Tuning a minibinder along a strand of an Exiguobacterium protein

The starting design is an 85-residue minibinder that sits edge to edge with a strand of its target, a cytosolic protein from Exiguobacterium.

Target sequence: MMEERDFLYDDVEQTKTRFVSWIGEASRFDLAITHSEHFYGKVLVLNLLSNRYAIIGADDFDEPGYIATAFDVEDDAATELEMYLRAYIGL

Starting binder: SNYVKLTAEEFRERLAEAFGNNPGAYDATALRHMSSPDGKVELFAFQIPGNTFLVVLRYAGSPKPSEFYLVDEDDLDEFAREALN

A model of the two together, with the target as the first chain:
């Protein structure tokens, strides 16, 4: 067993995760969407092919431009992603 | 350790095999999130059916693309140590 730190961060939690992929009008999307008690009703959205992810809740959709900034995507891709996430989360 | 490296297309195929074509269903899974000591390599391990993990390696602050692996539960700790160190 190692006695010194090998990791900056190492956590395990029970989650419900869905993997989705589709080709949209503006972009291809490959996501892992994870629910956990520790996210207080929000979801972890991991864009699988990039280095971006965010913890997203219903109130984040009220902020203009939030999705585009969080995932570093152009506005039309952000709109399409937001439409999907609103439907998925049940907003 | 035993693992299979996947392309993005193989990753999508493994997801379809594991979960079918029911995008509205939630699946129970364990998420293990690990990071290298310098924070530049991150590992997300998602449990899928069959005591197997779908593993995503990400390279923070780098243009290097994400890598995907399929790793048996018994090999995950060793795989992670090799990938993150």
């Amino acid at each position: 067993m190692m006695e010194e730190r090998d990791f900056l961060y190492d956590d395990v939690e029970q989650t419900k995760t869905r993997f989705v992929s589709w080709i949209g009008e503006a972009s291809r999307f490959d996501l892992a969407i994870t629910h956990s008690e520790h996210f207080y009703g929000k979801v972890l959205v991991l864009n699988l092919l990039s280095n971006r992810y965010a913890i997203i809740g219903a109130d984040d959709f009220d902020e203009p431009g939030y999705i585009a900034t969080a995932f570093d995507v152009e506005d039309d891709a952000a709109t399409e992603l937001e439409m999907y996430l609103r439907a998925y989360i049940g907003l | 350790s035993n693992y299979v490296k996947l392309t993005a297309e193989e990753f999508r195929e493994r997801l379809a095999e594991a979960f079918g074509n029911n995008p509205g269903a939630y699946d129970a899974t364990a998420l293990r999130h690990m990071s290298s000591p310098d924070g530049k390599v991150e590992l997300f391990a998602f449990q899928i059916p069959g005591n197997t993990f779908l593993v995503v390696l990400r390279y923070a602050g780098s243009p290097k693309p994400s890598e995907f692996y399929l790793v048996d539960e018994d090999d995950l700790d060793e795989f992670a140590r090799e990938a993150l160190n």

The binder's second strand, from D27 to S35, forms backbone hydrogen bonds along the target from T17 back to L8. Beside this seam, binder residues F44 and F46 cover a largely hydrophobic patch that includes target F19, L46 and Y53, while binder R58 reaches the target loop around S50 and N51. Every interface here is a computer model, and each effect on binding is predicted from those models, not measured.

What happens with L15H and F44S? L15, in the binder's first helix, rests on target F19, and F44, in its third strand, lies against target L46 and Y53. The variant ranks lower than the start and cannot be placed reliably. Putting polar side chains at two hydrophobic contacts probably costs packing, though either substitution could be responsible.

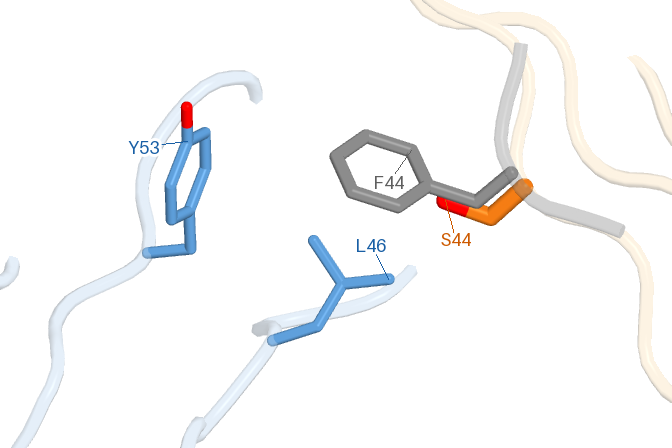
F44S overlaid on the earlier pose by target L46 and Y53, with the old side chain gray, the new one orange and target residues blue. These views use one predicted model apiece and draw its polar contacts as dashes; some don't hold up in repeat predictions, and the text doesn't count them.

How about G24M with A28V? G24, in a binder loop, grazes target R18, and A28, in the pairing strand, only brushes target T15 and K16. Predicted affinity is essentially unchanged, so the start is kept. The pose is too uncertain to show what the larger side chains touch.

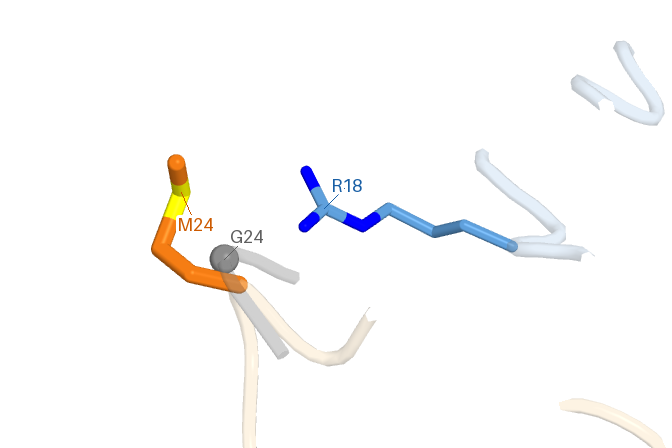
G24M overlaid on the earlier pose near target R18.

What does R32H do on its own? R32, on the pairing strand, forms a salt bridge with target D10 and leans on target V12. The result is a poorer predicted binder with no dependable pose. Histidine is shorter and mostly uncharged, so it probably cannot maintain the bridge.

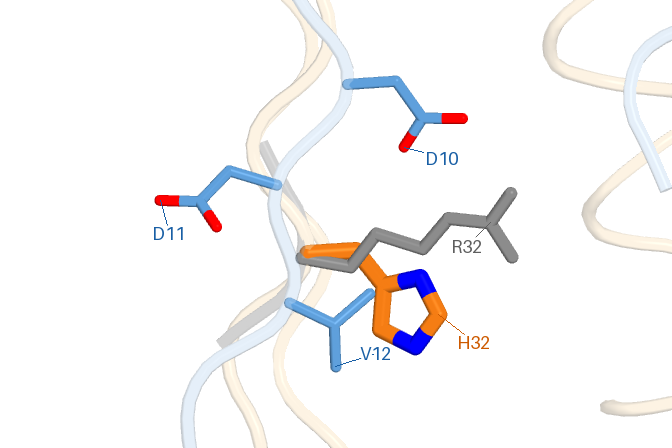
R32H beside target D10, D11 and V12.

Do R12V and A30E make a difference? R12, in the first helix, sits near another positive charge, target R28, while A30 in the pairing strand skims target E13 and Q14. The variant ranks level with the start and is set aside. V12 of the binder meets target L48 and E30 meets target V12, but binder F44 and R58 lose touch with target L46. The gains and losses may cancel.

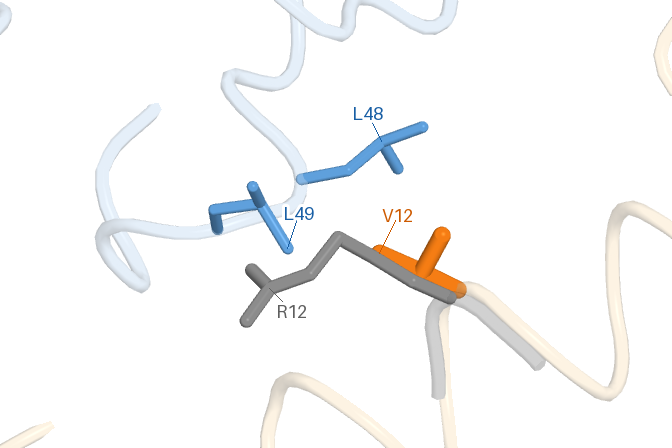
R12V near target L48 and L49, with the old binder overlaid on the new pose.

What comes of F46L with R81G? F46, in the third strand, nestles among target T17, F19, A32 and L46, and R81, in the second helix, lightly touches target M2, D6 and F7. Predicted affinity decreases, and no clear pose emerges. Leucine may underfill the ring's space, or glycine may loosen the helix.

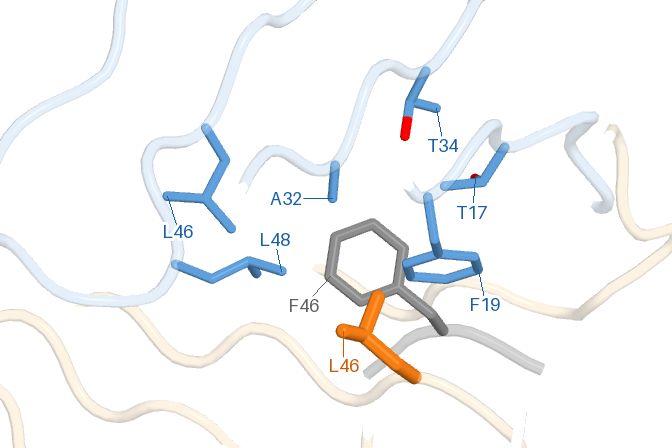
F46L among target residues including T17, F19, A32 and L46.

And Y26L with H33E? The binder's loop residue Y26 lies against target R18 and H35, while H33 rests on target Y9 and pairs its backbone with target D11. This version underperforms in silico, and its placement is uncertain. Both substitutions remove a ring, which plausibly reduces packing along the seam.

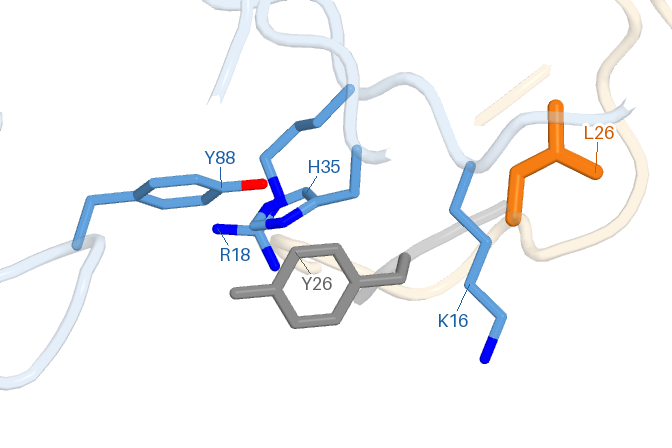
Y26L overlaid on the earlier pose by target K16, R18, H35 and Y88.

What about S66N alone? S66 lies in a binder loop, just within reach of target S50. Predicted affinity increases, making this the best design so far. N66 hydrogen bonds to the backbone of target N47, L48 and S50, probably because its longer amide reaches groups that serine cannot. Elsewhere, binder R58 gives up its bonds to target N47 and S50, and binder R81 gains a salt bridge with target D6.

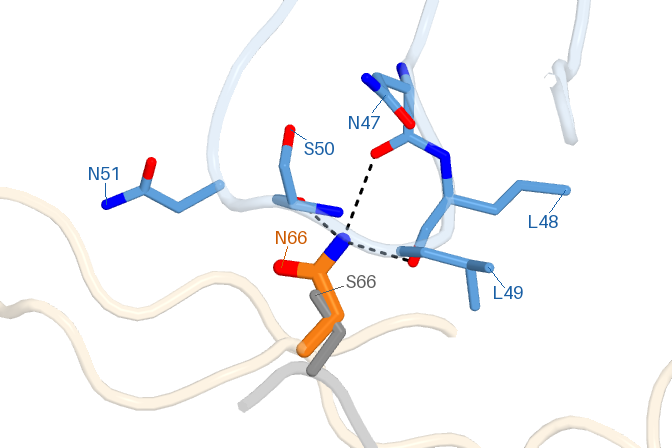
S66N beside target residues N47 through N51.

With N66 carried forward, how do A28E and R58F fare? A28 brushes target T15, and R58, in the fourth strand, now touches target N51 and Y53 and bonds to the former's backbone. The pair outperforms the best design so far in silico, and both substitutions stay. E28 lies against target K16, while F58 spreads over target L46, N47 and S50 through Y53. A ring may suit that partly hydrophobic surface, though an acid beside a lysine could also contribute.

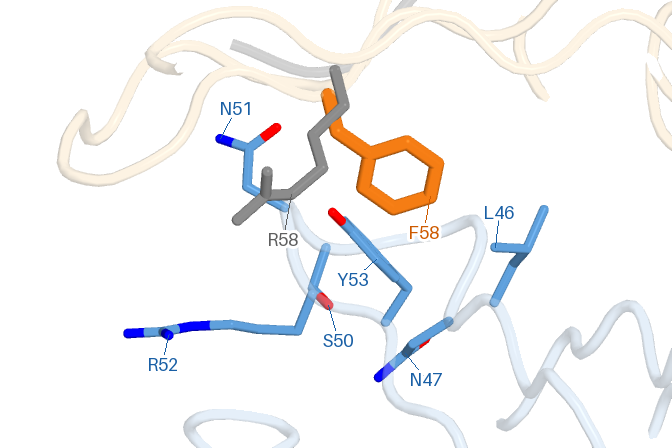
R58F with target L46, N47 and S50 through Y53.

What follows from E42D and F44H in the third strand? E42 hydrogen bonds to target Y9 and touches target Y53, and F44 covers target L44, L46 and Y53. The variant ranks far lower. D42 makes no lasting contact, and H44 keeps only target Y53. The shorter acid seems to lack reach, and histidine is probably too polar for the leucines.

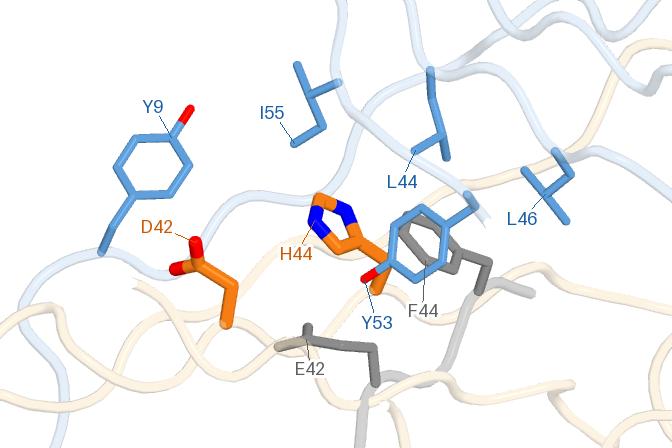
F44H and E42D near target Y9, L44, L46, Y53 and I55.

How does the design respond to F44V with A80G? F44 sits on that same patch, and A80, in the second helix, touches target F7. Predicted affinity decreases sharply, leaving no trustworthy pose. Both side chains shrink, so lost packing is a reasonable guess, and glycine may also unsettle the helix.

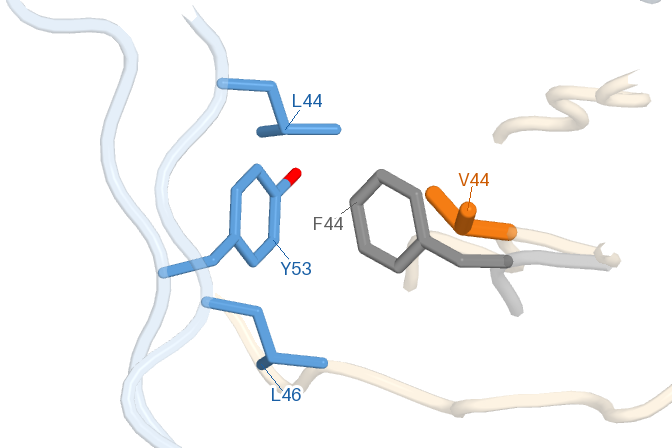
F44V facing target L44, L46 and Y53.

What if F44M is the only substitution, putting a flexible hydrophobic chain where the ring meets target L44, L46 and Y53? The variant is a poorer predicted binder. M44 keeps target L44 and Y53 but loses L46, and binder F58 sheds some contacts too. Hydrophobicity alone appears insufficient here, which suggests that the ring's broad, rigid shape matters.

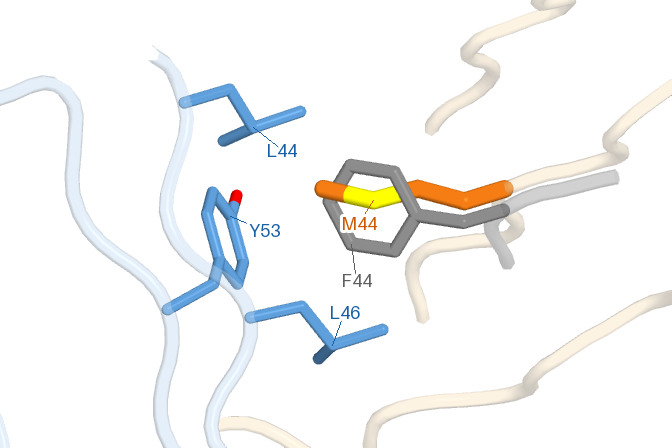
F44M facing target L44, L46 and Y53.

Does N22P matter, at a binder loop position with no steady hold on the target? The ranking hardly moves, and N22 stays. Proline makes no steady contact either, although binder R12 now touches target R28. The loop seems to tolerate stiffening without benefiting from it.

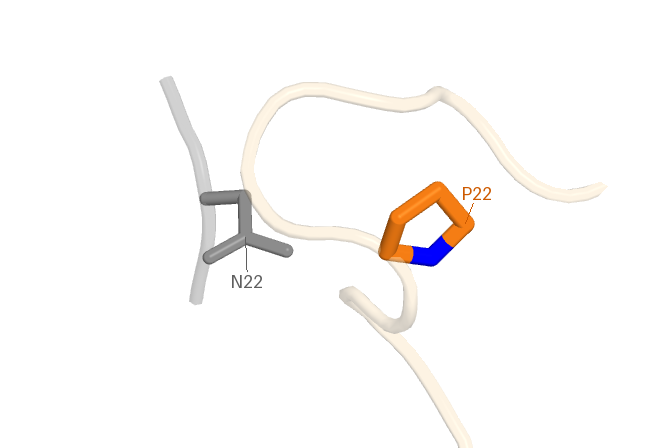
N22P with the old binder overlaid on the new pose and no target residue close enough to draw.

What do two new rings, A8F and D27Y, bring? A8, in the first helix, grazes target L49, and D27 pairs its backbone with target T17. The design underperforms badly in silico and has no reliable pose. One of the bulky side chains may crowd the interface, but this trial cannot say which.

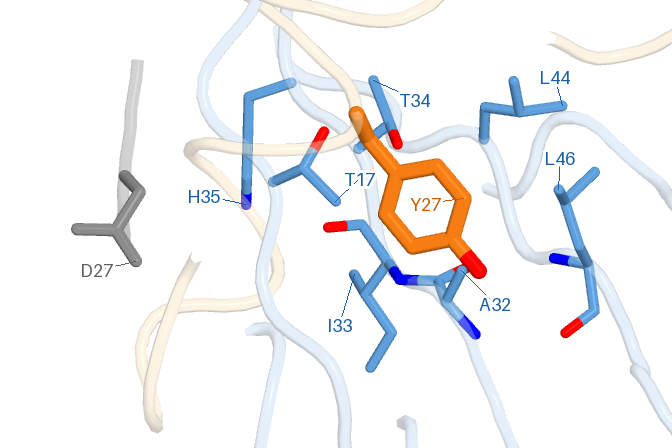
D27Y overlaid on the earlier pose near target T17, A32 through H35, L44 and L46.

Where do R32K and P37E lead? R32 bridges to target D10 and touches target V12, while P37, in the loop after the pairing strand, rests on target D6 and F7. The variant ranks lower. K32 loses the bridge and merely skims target D11, and E37 gains a backbone bond to target D6 but brings like charges together. That repulsion may hurt, and, as with histidine earlier, lysine may lack arginine's reach and geometry.

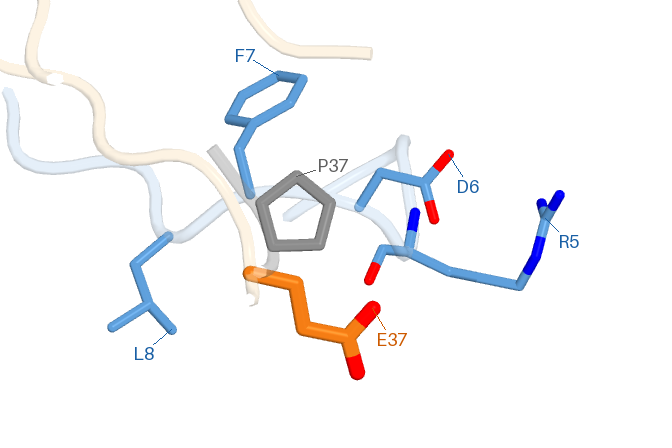
P37E beside target R5, D6, F7 and L8.

What is the effect of M34H with K64Y? M34, on the pairing strand, lies across target F7 and D10, and the backbone of binder loop residue K64 bonds to target N51. Predicted affinity decreases. H34 retains only target F7, Y64 scarcely reaches target N51, and binder H33 and E42 lose their hydrogen bonds to target Y9. Either substitution could be behind this looser fit.

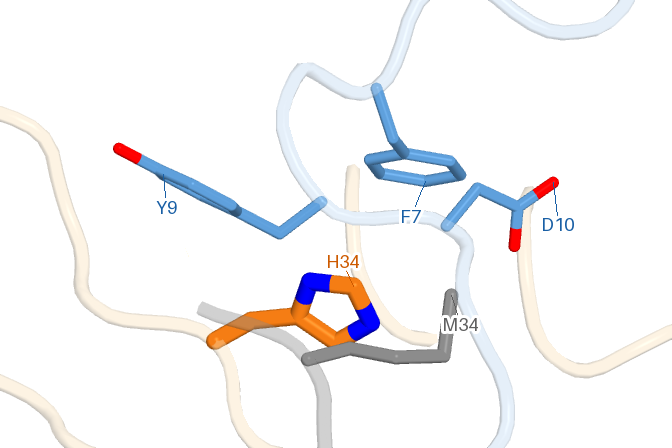
M34H near target F7, Y9 and D10.

How do L31P and P63L play out? L31 pairs its backbone with target E13 and touches target T15, while P63, in a binder loop, brushes target N51. This is a much poorer predicted binder, with no settled pose. Proline has no backbone NH to donate and fits strands poorly, so a disrupted seam is the likely cause, although P63L may contribute.

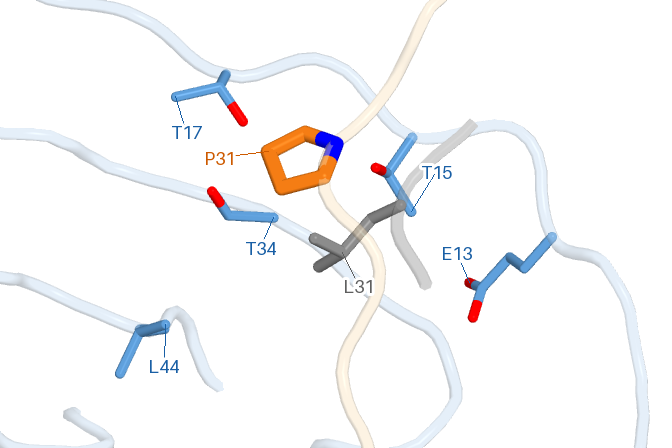
L31P with target E13, T15, T17, T34 and L44.

What happens when A25V accompanies F58R, which restores the original arginine? The binder's loop residue A25 grazes target R18, and F58 covers target L46, N47 and S50 through Y53. Predicted affinity decreases steeply. V25 still only grazes target R18, while R58 reaches just target N51 and Y53. With E28 still present, this points toward the ring as the source of the earlier gain, though A25V prevents a clean test.

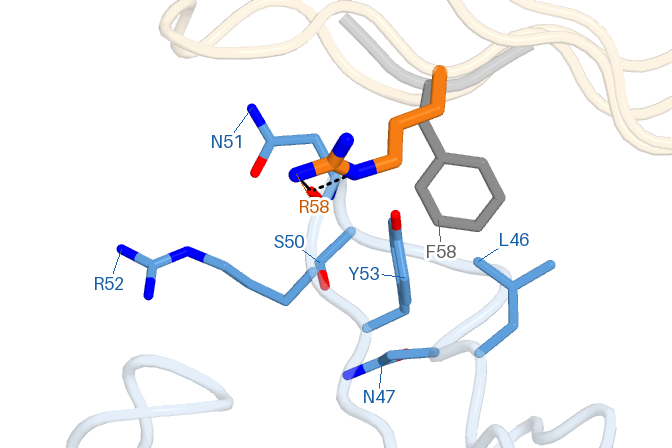
F58R with target L46, N47 and S50 through Y53.

What about A8F paired with S35V? A8 lightly touches target L49, and S35 pairs its backbone with target L8 and Y9 while resting on the latter. The variant ranks far higher and becomes the best design so far. F8 settles against target D30, L48 and L49, as binder F11 loses contact with that L48. V35 keeps the backbone bonds and adds packing against target L8.

Valine's preference for strands and the ring's extra coverage may both help, and the credit cannot be divided. Since F8 is accommodated here, D27Y becomes the likelier culprit in the earlier pairing.

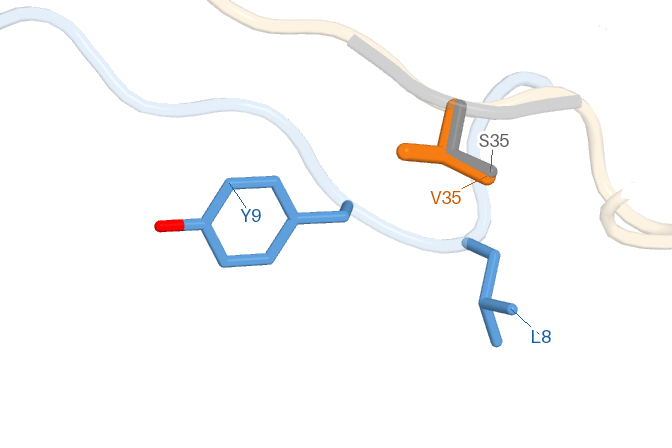
S35V beside target L8 and Y9.

Do P23S and D27A shift things? P23, in a binder loop, skims target R18, and D27 pairs with the backbone of target T17. Predicted affinity holds about steady, and neither substitution is kept. The backbone of S23 bonds to target R18 as binder G24 lets go, and A27 preserves the strand pairing. Position 27 seems to work mainly through its backbone, accepting a small side chain but perhaps not a tyrosine.

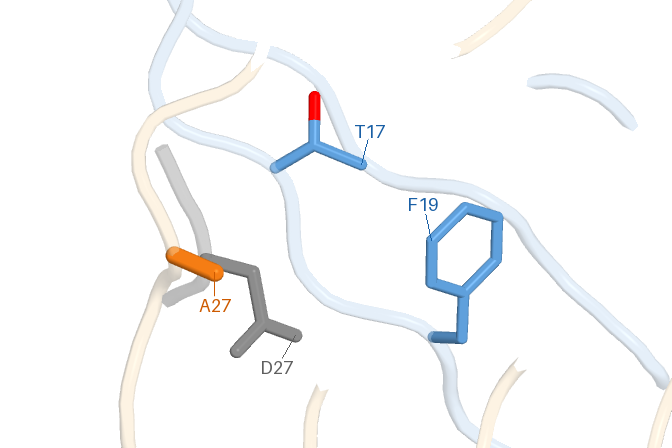
D27A near target T17 and F19.

The best design overall carries A8F, A28E, S35V, R58F and S66N. It is a far better predicted binder than the start, and its interface is modelled with confidence.

Final binder: SNYVKLTFEEFRERLAEAFGNNPGAYDETALRHMVSPDGKVELFAFQIPGNTFLVVLFYAGSPKPNEFYLVDEDDLDEFAREALN

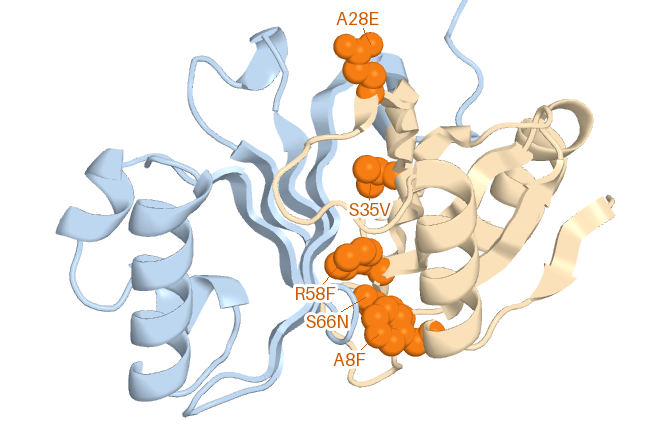
The final complex, with the target pale blue, the binder pale orange and side chains that differ from the start as orange spheres.

The predictions favor a binder with an unbroken strand from position 27 to 35, paired with the target between L8 and T17. Along it, they prefer arginine at 32 for target D10. The top-ranked design also has glutamate at 28 beside target K16, methionine at 34 on target F7, and valine at 35 on target L8 and Y9.

Beside the strand, they favor aromatic cover: phenylalanines at binder positions 44, 46 and 58 over the patch formed by target F19, L46 and Y53, and another at 8 against target L48 and L49. The evidence is cleanest at 44, since the others changed only in pairs. The backbone of the target loop around L48 and S50 suits a polar partner, supplied by asparagine at binder position 66.

The changes to avoid, on these predictions, are smaller, polar or flexible replacements for binder F44 and the loss of the R32 salt bridge. The paired trials also caution against proline in the pairing strand, a bulky ring at 27, stripping the rings from 26 and 33, glycine in the second helix, and an acid beside target D6.